# Swaps in a nanobody against RelE

The target was the addiction module toxin RelE from Chitinophagaceae. All structures and binding effects described here were computed, and none was measured.

Target sequence: MSYEIVLQSEAIWDLQEAFDWYENRKKGLGFEFIEELESGYLKISEHPLRYPPINTQFRRIRINRFPYLVVYEVEGNSVIINSVRHVKRKPKY

Starting nanobody: QLQLVESGGGLVQAGGSMRLSCAASRNPNPRYSGWHRQAPGKQRELVAKIFNQYAAYADSVKGRFTISRDNTKNTVYLQMNSLKVEDTAVYYCAAYIFGRGKNYWGQGTQVTVSS

Folding the sequences together gives this model.
């Protein structure tokens, strides 16, 4: 059984900010970003513990094509997506 | 639980206009929504999608159709102008849910364009 994906409000704001940035650079590119992000979420939902932890609480993966990381944690049968961050952006954890 | 209800379909003459509505029954409109259509004997195809204020369209409807959203009414619209007979189809509203691999669908509304 795959895990339920739950986006925290920060992660929703992050993906909106990234979408806006890419879509303003090229029409349609924001939607391509979302597609790769959704692919990343699916990988996490299927095997959330396979990816290396960054500390005792959080894990991260890099999505395809775009220099973004998905930061998440596992809580019960849910994966909590805490943030979606550009790889060059300074971590806040 | 999210429910989607389409309305606004019917019969229209070629060259005419029609607006479809998709009301969400709970919680704010999904940020990522779209319209699909299925003509008789054909596969369901994407018509338009919207994320917040940004939209993308299938090539066959660019310049003729406009997707929009009213968050105060939890409603997504599809304005269809310059309608052609080949636009005849059942139109379905969709809400796309990140990470679930499933979309929520409405029941569909028939659009028939007569010459």
């Amino acid at each position: 059984m795959s895990y339920e994906i739950v986006l925290q409000s920060e992660a929703i704001w992050d993906l909106q900010e990234a979408f806006d940035w890419y879509e303003n650079r090229k029409k349609g590119l924001g939607f391509e970003f979302i597609e790769e992000l959704e692919s990343g979420y699916l990988k996490i939902s299927e095997h959330p513990l396979r990816y290396p932890p960054i500390n005792t609480q959080f894990r991260r993966i890099r999505i395809n094509r775009f220099p973004y990381l998905v930061v998440y944690e596992v809580e019960g049968n849910s994966v909590i997506i805490n943030s979606v961050r550009h790889v060059k952006r300074k971590p806040k954890y | 639980q999210l429910q989607l209800v389409e309305s606004g379909g019917g019969l229209v003459q070629a060259g005419g206009s029609m607006r479809l509505s998709c009301a969400a029954s709970r919680n704010p409109n999904p940020r990522y929504s779209g319209w699909h259509r299925q003509a008789p004997g054909k596969q369901r195809e994407l018509v338009a999608k919207i994320f917040n204020q940004y939209a993308a369209y299938a090539d066959s409807v660019k310049g003729r159709f406009t997707i929009s959203r009213d968050n105060t009414k939890n409603t997504v619209y599809l304005q269809m102008n310059s309608l052609k007979v080949e636009d005849t189809a059942v139109y379905y509203c969709a809400a796309y849910i990140f990470g679930r691999g499933k979309n929520y669908w409405g029941q569909g509304t028939q659009v028939t364009v007569s010459s």

Numbering is sequential along each chain, with no antibody scheme applied.

The starting binder lay across a mostly helical face of RelE. In CDR2, F51 sat among target L15, Q16, F19, F31 and I34, while Y54 covered target F19, D20 and E23. Binder Y32, K49 and A56 gathered around target F31, with K49 also forming a salt bridge to target E35. In CDR3, F98 rested against target L7, L15, I34 and Y41, and R100 paired with target E4. Each variant was made from the best design so far, called the parent.

## 1. R31T+K49L+F51L+N52S

After R31T+K49L+F51L+N52S, the binder was predicted to lose affinity relative to the parent. No reliable pose emerged. The swaps removed the charge facing target E35, the arginine hydrogen-bonded to target Q16 and the central aromatic ring, any of which could have mattered.

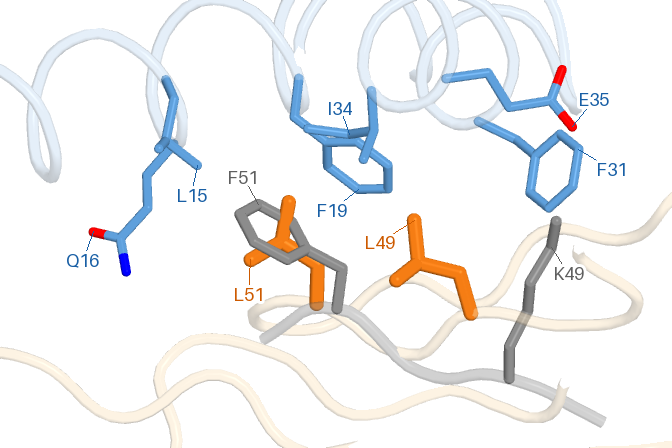
F51L and K49L near target F19, F31 and E35, with old side chains gray, new ones orange and target residues blue. The close-ups each come from a single predicted structure, whose polar contacts are dashed; only those that persist from model to model count as bonds in the text.

## 2. Y54K+A55W+F98V+R100Q

Y54K+A55W+F98V+R100Q, compared with the parent, produced looser predicted binding. The variant could not be placed with confidence. It lacked the rings that had covered target F19 and L15 and the charge that had paired with target E4, so both loops probably lost their grip.

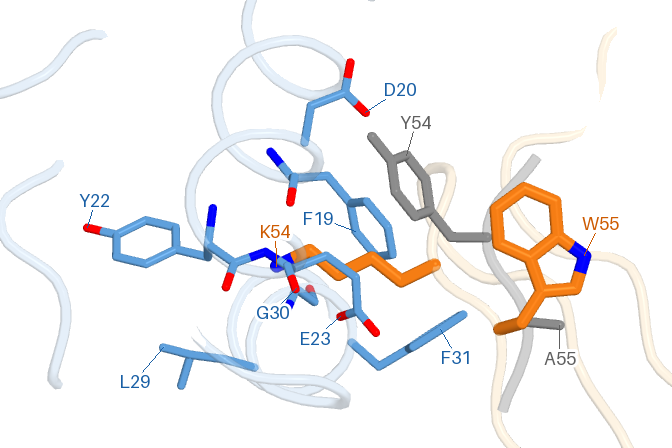
Y54K and A55W, overlaid on the parent's pose, near target F19, E23 and F31.

## 3. R31Y+K49W+F51W+F98G

Per the model, binding after R31Y+K49W+F51W+F98G moved downward from the parent, and the pose was uncertain. Two tryptophans may have crowded target F31, while glycine left no side chain to fill the hydrophobic site around target L15 and I34.

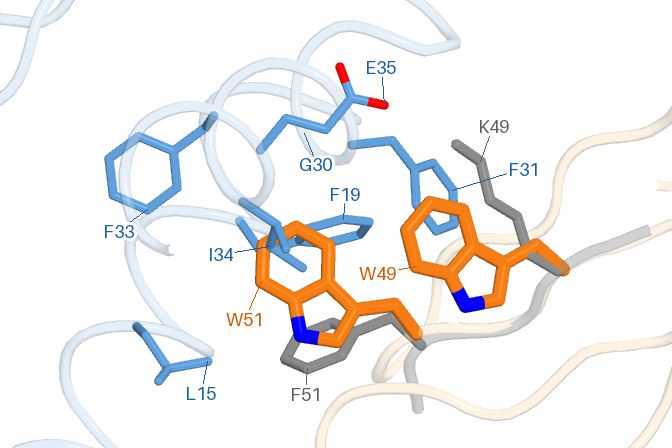
F51W and K49W, overlaid on the parent's pose, near target F19, F31 and E35.

## 4. N52R+G99S+G101A

After N52R+G99S+G101A, the binder showed a predicted gain in affinity over the parent. Binder N52 had simply leaned on target Q16. R52 hydrogen-bonded to it, lay against target F19 and reached the acidic target D20 to form a salt bridge.

In CDR3, the two glycines had made little contact. Now the backbone of S99 hydrogen-bonded to that of target L7, a strand residue, and A101 nestled against target I5 and Y41. Replacing glycines may also have steadied the loop, although no single swap could be credited. All three were carried forward.

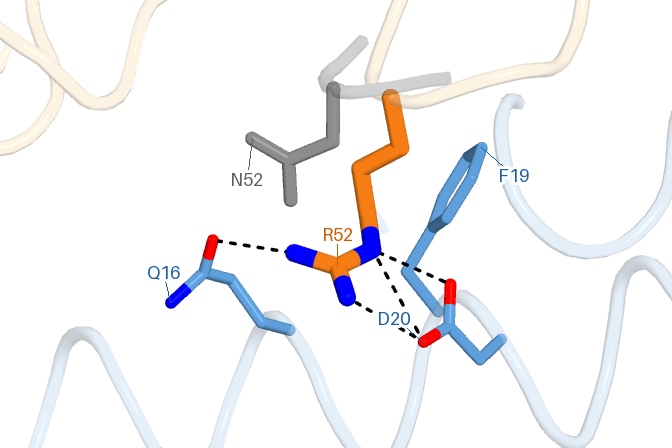
N52R beside target Q16, F19 and D20.

## 5. P30A+Y32I+A55T+R100K

P30A+Y32I+A55T+R100K produced much tighter predicted binding than the parent. Binder I32 kept the tyrosine's contacts with target F31 and I34, and T55 made a backbone hydrogen bond to target K27. Binder A30 drew back from target I12 and Q16, and K100 gave up the salt bridge to target E4.

Elsewhere, binder Y96 gained contact with target I34, and binder Y54 switched its hydrogen bond from target N24 to D20. The compact isoleucine may have let its neighbours settle against the helices, but the contacts did not clearly explain so large a gain. This variant became the parent.

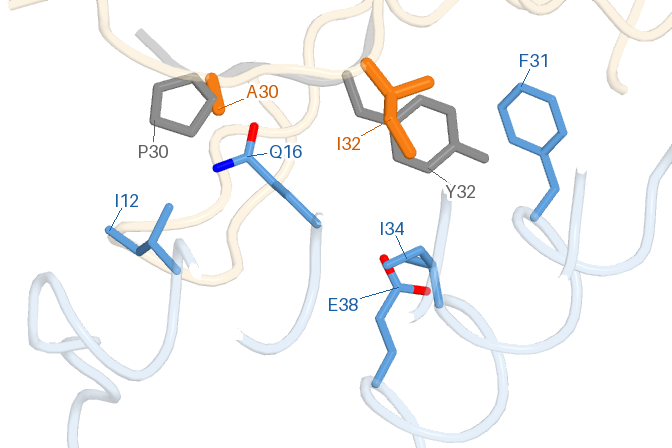
Y32I and P30A with target I12, Q16, F31 and I34.

## 6. I32Q+F51Q+A101M

Modelled binding after I32Q+F51Q+A101M fell far below the parent's, with no dependable pose. The glutamines put polar amides where nonpolar side chains had met target F31, which was probably costly. Methionine may also have been too long for the alanine's place beside target I5 and Y41.

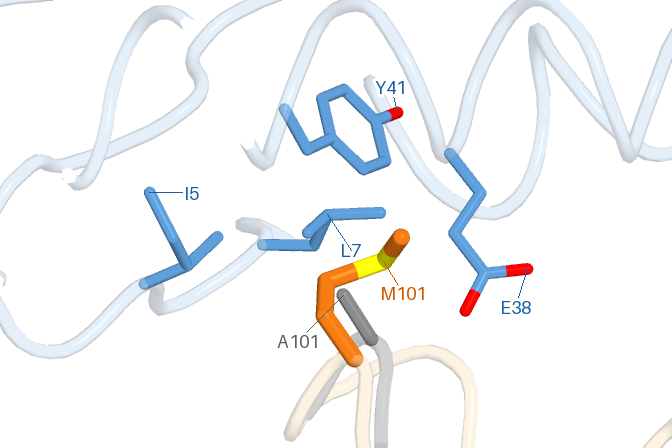
A101M near target I5, L7, E38 and Y41.

## 7. R52H+Y96N+K100Y

After R52H+Y96N+K100Y, the binder showed a large computed loss in affinity relative to the parent. Its placement was unresolved. Histidine, shorter and mostly neutral, was unlikely to keep the salt bridge to target D20, and asparagine offered little of the surface that tyrosine had laid on target I34 and E38.

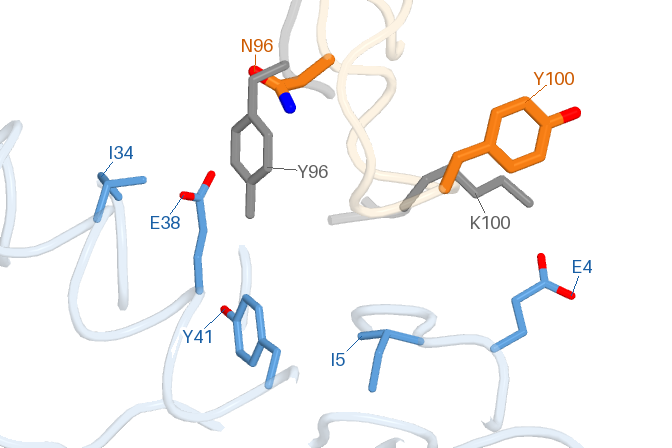
K100Y and Y96N, overlaid on the parent's pose, near target E4, I5, I34 and E38.

## 8. F51L

F51L alone, compared with the parent, produced much looser predicted binding. The phenylalanine had spanned target Q16, F19 and F31, whereas leucine reached only F19. The pose shifted, binder Y54 lost its hydrogen bond to target D20, and binder F98 lost contact with target Q16. Hydrophobicity alone appeared insufficient here, and the broad, flat ring probably helped position the rest of the interface.

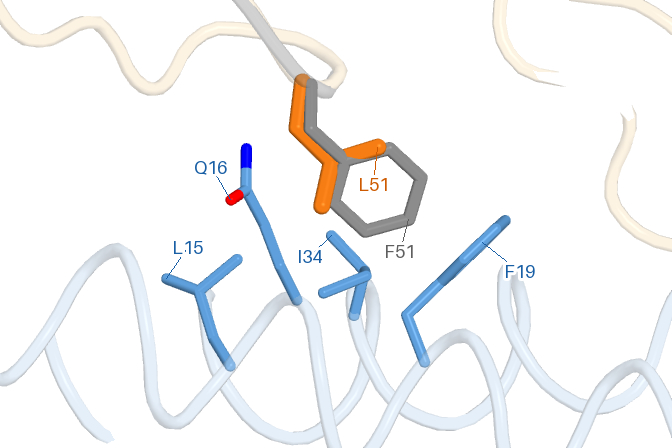
F51L near target L15, Q16, F19 and I34, with the parent overlaid on the variant's pose.

## 9. I32L+Y54T+Y96F+N103P

Per the model, binding after I32L+Y54T+Y96F+N103P dropped steeply from the parent. Binder L32 and P103 made no lasting contact, and F96 only grazed target E38. Binder T54 still touched target F19, E23 and F31 but lacked the hydrogen bond to D20.

The pose shifted, giving binder R52 more contact with target Q16 and D20 but breaking the backbone bond between binder S99 and target L7. Those gains evidently did not offset losses across all three loops.

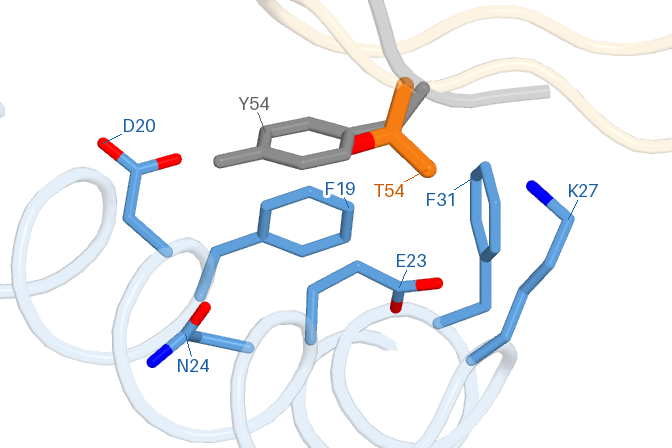
Y54T with target F19, D20, E23 and F31.

## 10. F51L+R52L+S99A

After F51L+R52L+S99A, the binder was predicted to have far less affinity than the parent, and no trustworthy pose was found. F51L had already been damaging alone, and R52L also removed the charge facing target D20. The effect of S99A was unclear, since alanine could in principle keep the backbone bond to target L7.

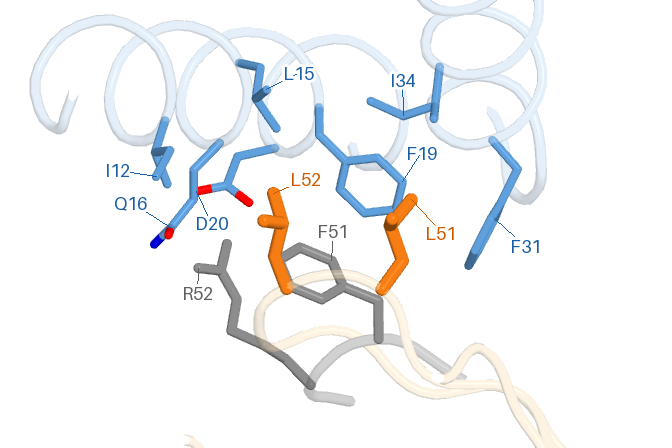
F51L and R52L near target Q16, F19, D20 and F31.

## 11. A56L

A56L produced tighter predicted binding than the parent. Both alanine and leucine touched target F31, and no new partner appeared. The larger nonpolar side chain probably covered more of that ring, improving an existing contact. The swap was carried forward.

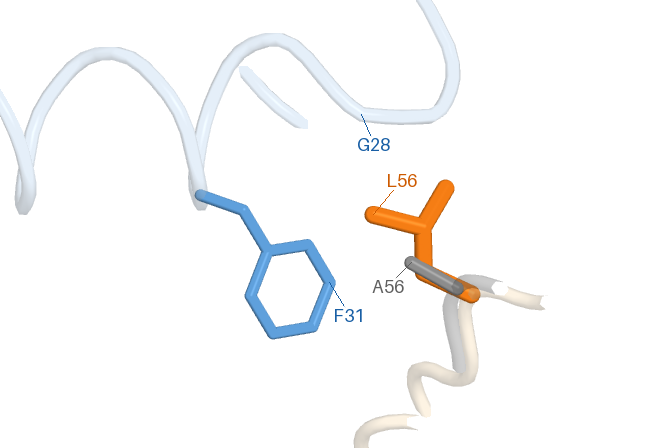
A56L beside target G28 and F31.

## 12. Y54F+T55D+L56V+F98Y

Computed binding after Y54F+T55D+L56V+F98Y moved sharply downward from the parent. Without a reliable pose, the causes could only be inferred. Y54F removed the hydroxyl suited to bonding with target D20, L56V shortened the side chain on target F31, and F98Y brought a polar group toward target L15 and I34. T55D added negative charge near an already acidic face.

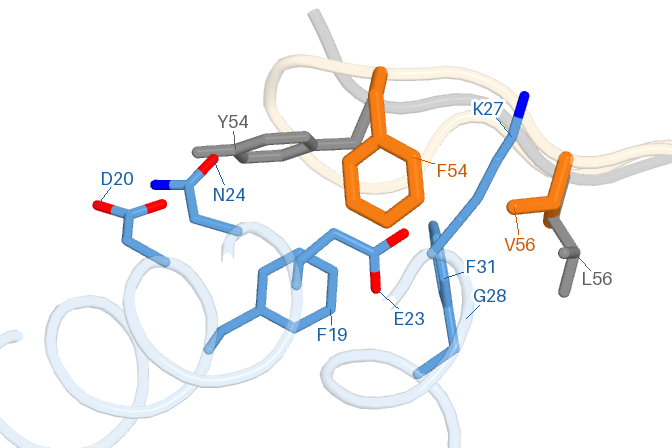
Y54F and L56V, overlaid on the parent's pose, near target F19, D20, E23 and F31.

## 13. F98Y

After F98Y alone, the binder showed a large predicted loss in affinity against the parent. Phenylalanine had contacted target L15, Q16 and I34. Tyrosine kept target L15 and picked up I12 but left the other two. Burying a hydroxyl without a partner is costly, which may explain why the ring sat differently in this largely nonpolar site.

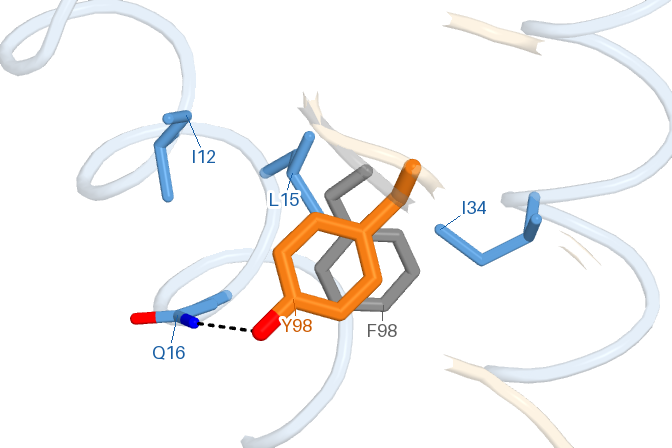
F98Y among target I12, L15, Q16 and I34.

## 14. N103T

N103T, compared with the parent, produced roughly equivalent predicted binding. Asparagine had only brushed target E38, and threonine made no persistent contact, so little seemed to be at stake at this edge of the interface. The parent was kept.

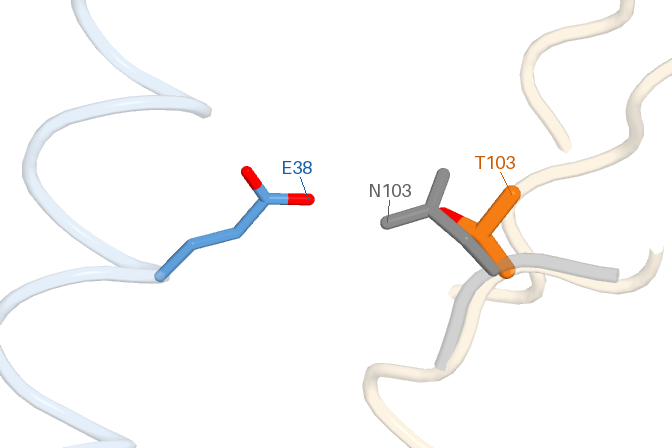
N103T near target E38.

## 15. Y96N

Per the model, binding after Y96N fell far below the parent's. Tyrosine had lain against target I34 and E38, while the shorter asparagine lost I34 and scarcely reached E38. This suggested a need for a large ring. Phenylalanine had also made little contact in variant 9, so the hydroxyl might matter too, though other swaps clouded that comparison.

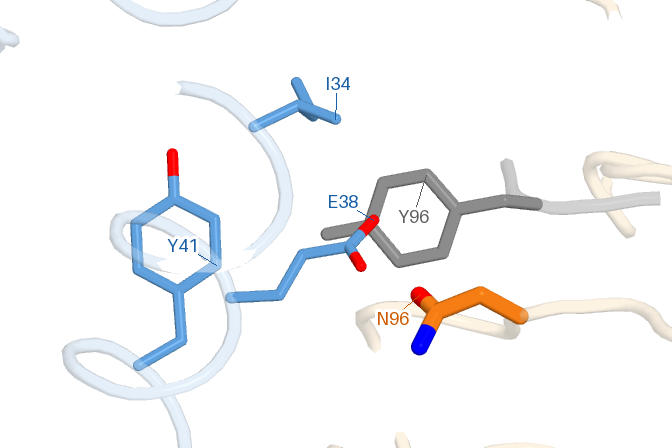
Y96N with target I34, E38 and Y41.

## 16. F51L+Y54G+F98L

After F51L+Y54G+F98L, the binder was expected to show a heavy loss in affinity relative to the parent. It had no well-defined pose. The rings that had covered target L15, F19 and F31 were all gone, although F51L alone might have accounted for the result.

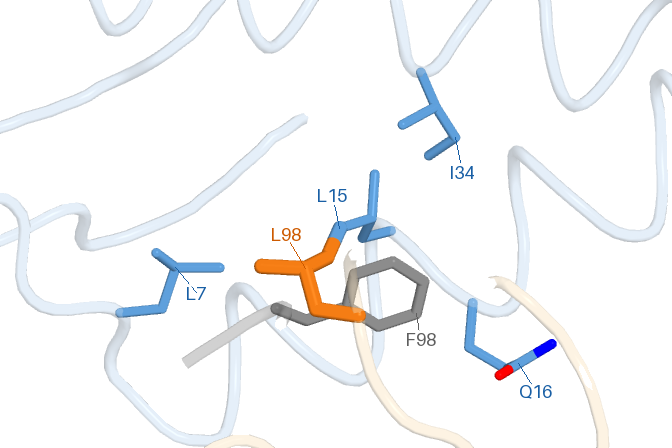
F98L near target L7, L15, Q16 and I34.

## 17. I32L+F51L+Q53E+F98L

I32L+F51L+Q53E+F98L gave much looser modelled binding than the parent and could not be positioned reliably. The leucines preserved hydrophobic character but changed the shapes presented to the target helices, while binder Q53 had held no stable contact to lose. With F51L present again, the cost of F98L could not be separated.

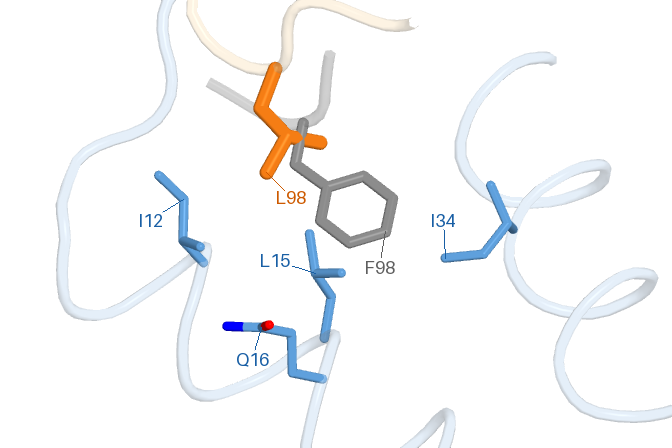
F98L, overlaid on the parent's pose, near target I12, L15, Q16 and I34.

## 18. I32F+K49F+R52K+Y96H

Predicted binding after I32F+K49F+R52K+Y96H moved far downward from the parent, leaving the pose in doubt. K49F removed the charge paired with target E35, and two new phenylalanines may have crowded target F31. Binder K52 kept a positive charge with less reach, and H96 offered a smaller, more polar ring to target I34.

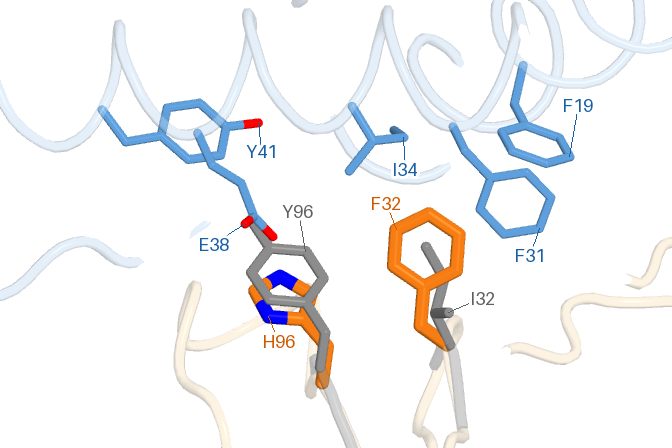
Y96H and I32F near target F31, I34 and E38.

## 19. I32L

After I32L, the binder showed a predicted loss in affinity relative to the parent. Isoleucine had touched both target F31 and I34, but leucine kept only F31, and binder F98 lost contact with target Q16. Since the two side chains are isomers, the position of the branch probably determined the fit.

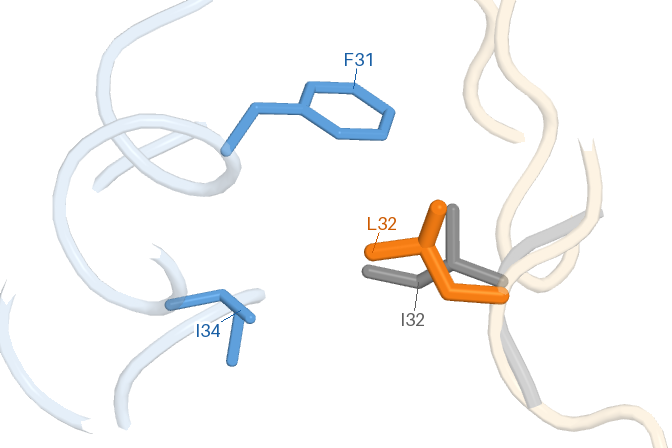
I32L beside target F31 and I34.

## The resulting design

The best design was variant 11, which carried P30A+Y32I+N52R+A55T+A56L+G99S+R100K+G101A. It was predicted to bind far better than the starting nanobody, and its interface was modelled with confidence.

Final sequence: QLQLVESGGGLVQAGGSMRLSCAASRNPNARISGWHRQAPGKQRELVAKIFRQYTLYADSVKGRFTISRDNTKNTVYLQMNSLKVEDTAVYYCAAYIFSKAKNYWGQGTQVTVSS

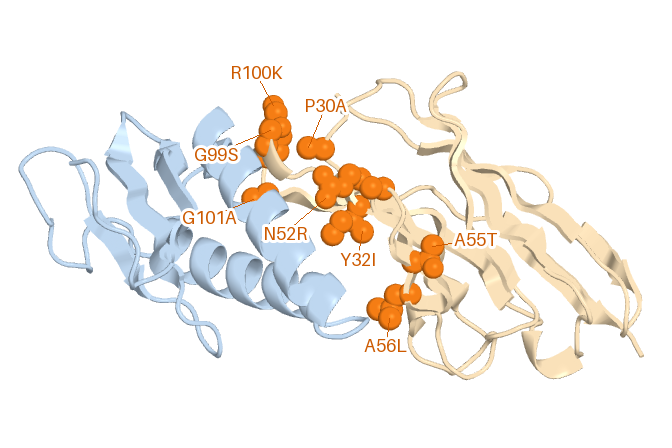
The whole final complex, with the target pale blue, the binder pale orange and side chains that differ from the start as orange spheres.

## What this target wants from a binder

The predictions favored a closely fitted nonpolar core over target L15, F19, F31 and I34. Single swaps gave the clearest support for phenylalanine at binder positions 51 and 98, tyrosine at 96, isoleucine over leucine at 32, and leucine over alanine at 56.

Around that core, they favored partners for the target's acidic residues: binder K49 for target E35, and binder R52 and Y54 for target D20. Along the target strand, small residues at binder 99 and 101 supplied a backbone bond to target L7 and contact with target I5. These preferences were less certain because they came from combined swaps.

The predictions argued against shrinking the core rings, adding polar groups at binder 51 or 98, and assuming that a similar side chain would fit. F51L, F98Y and I32L all looked conservative, yet each weakened predicted binding on its own.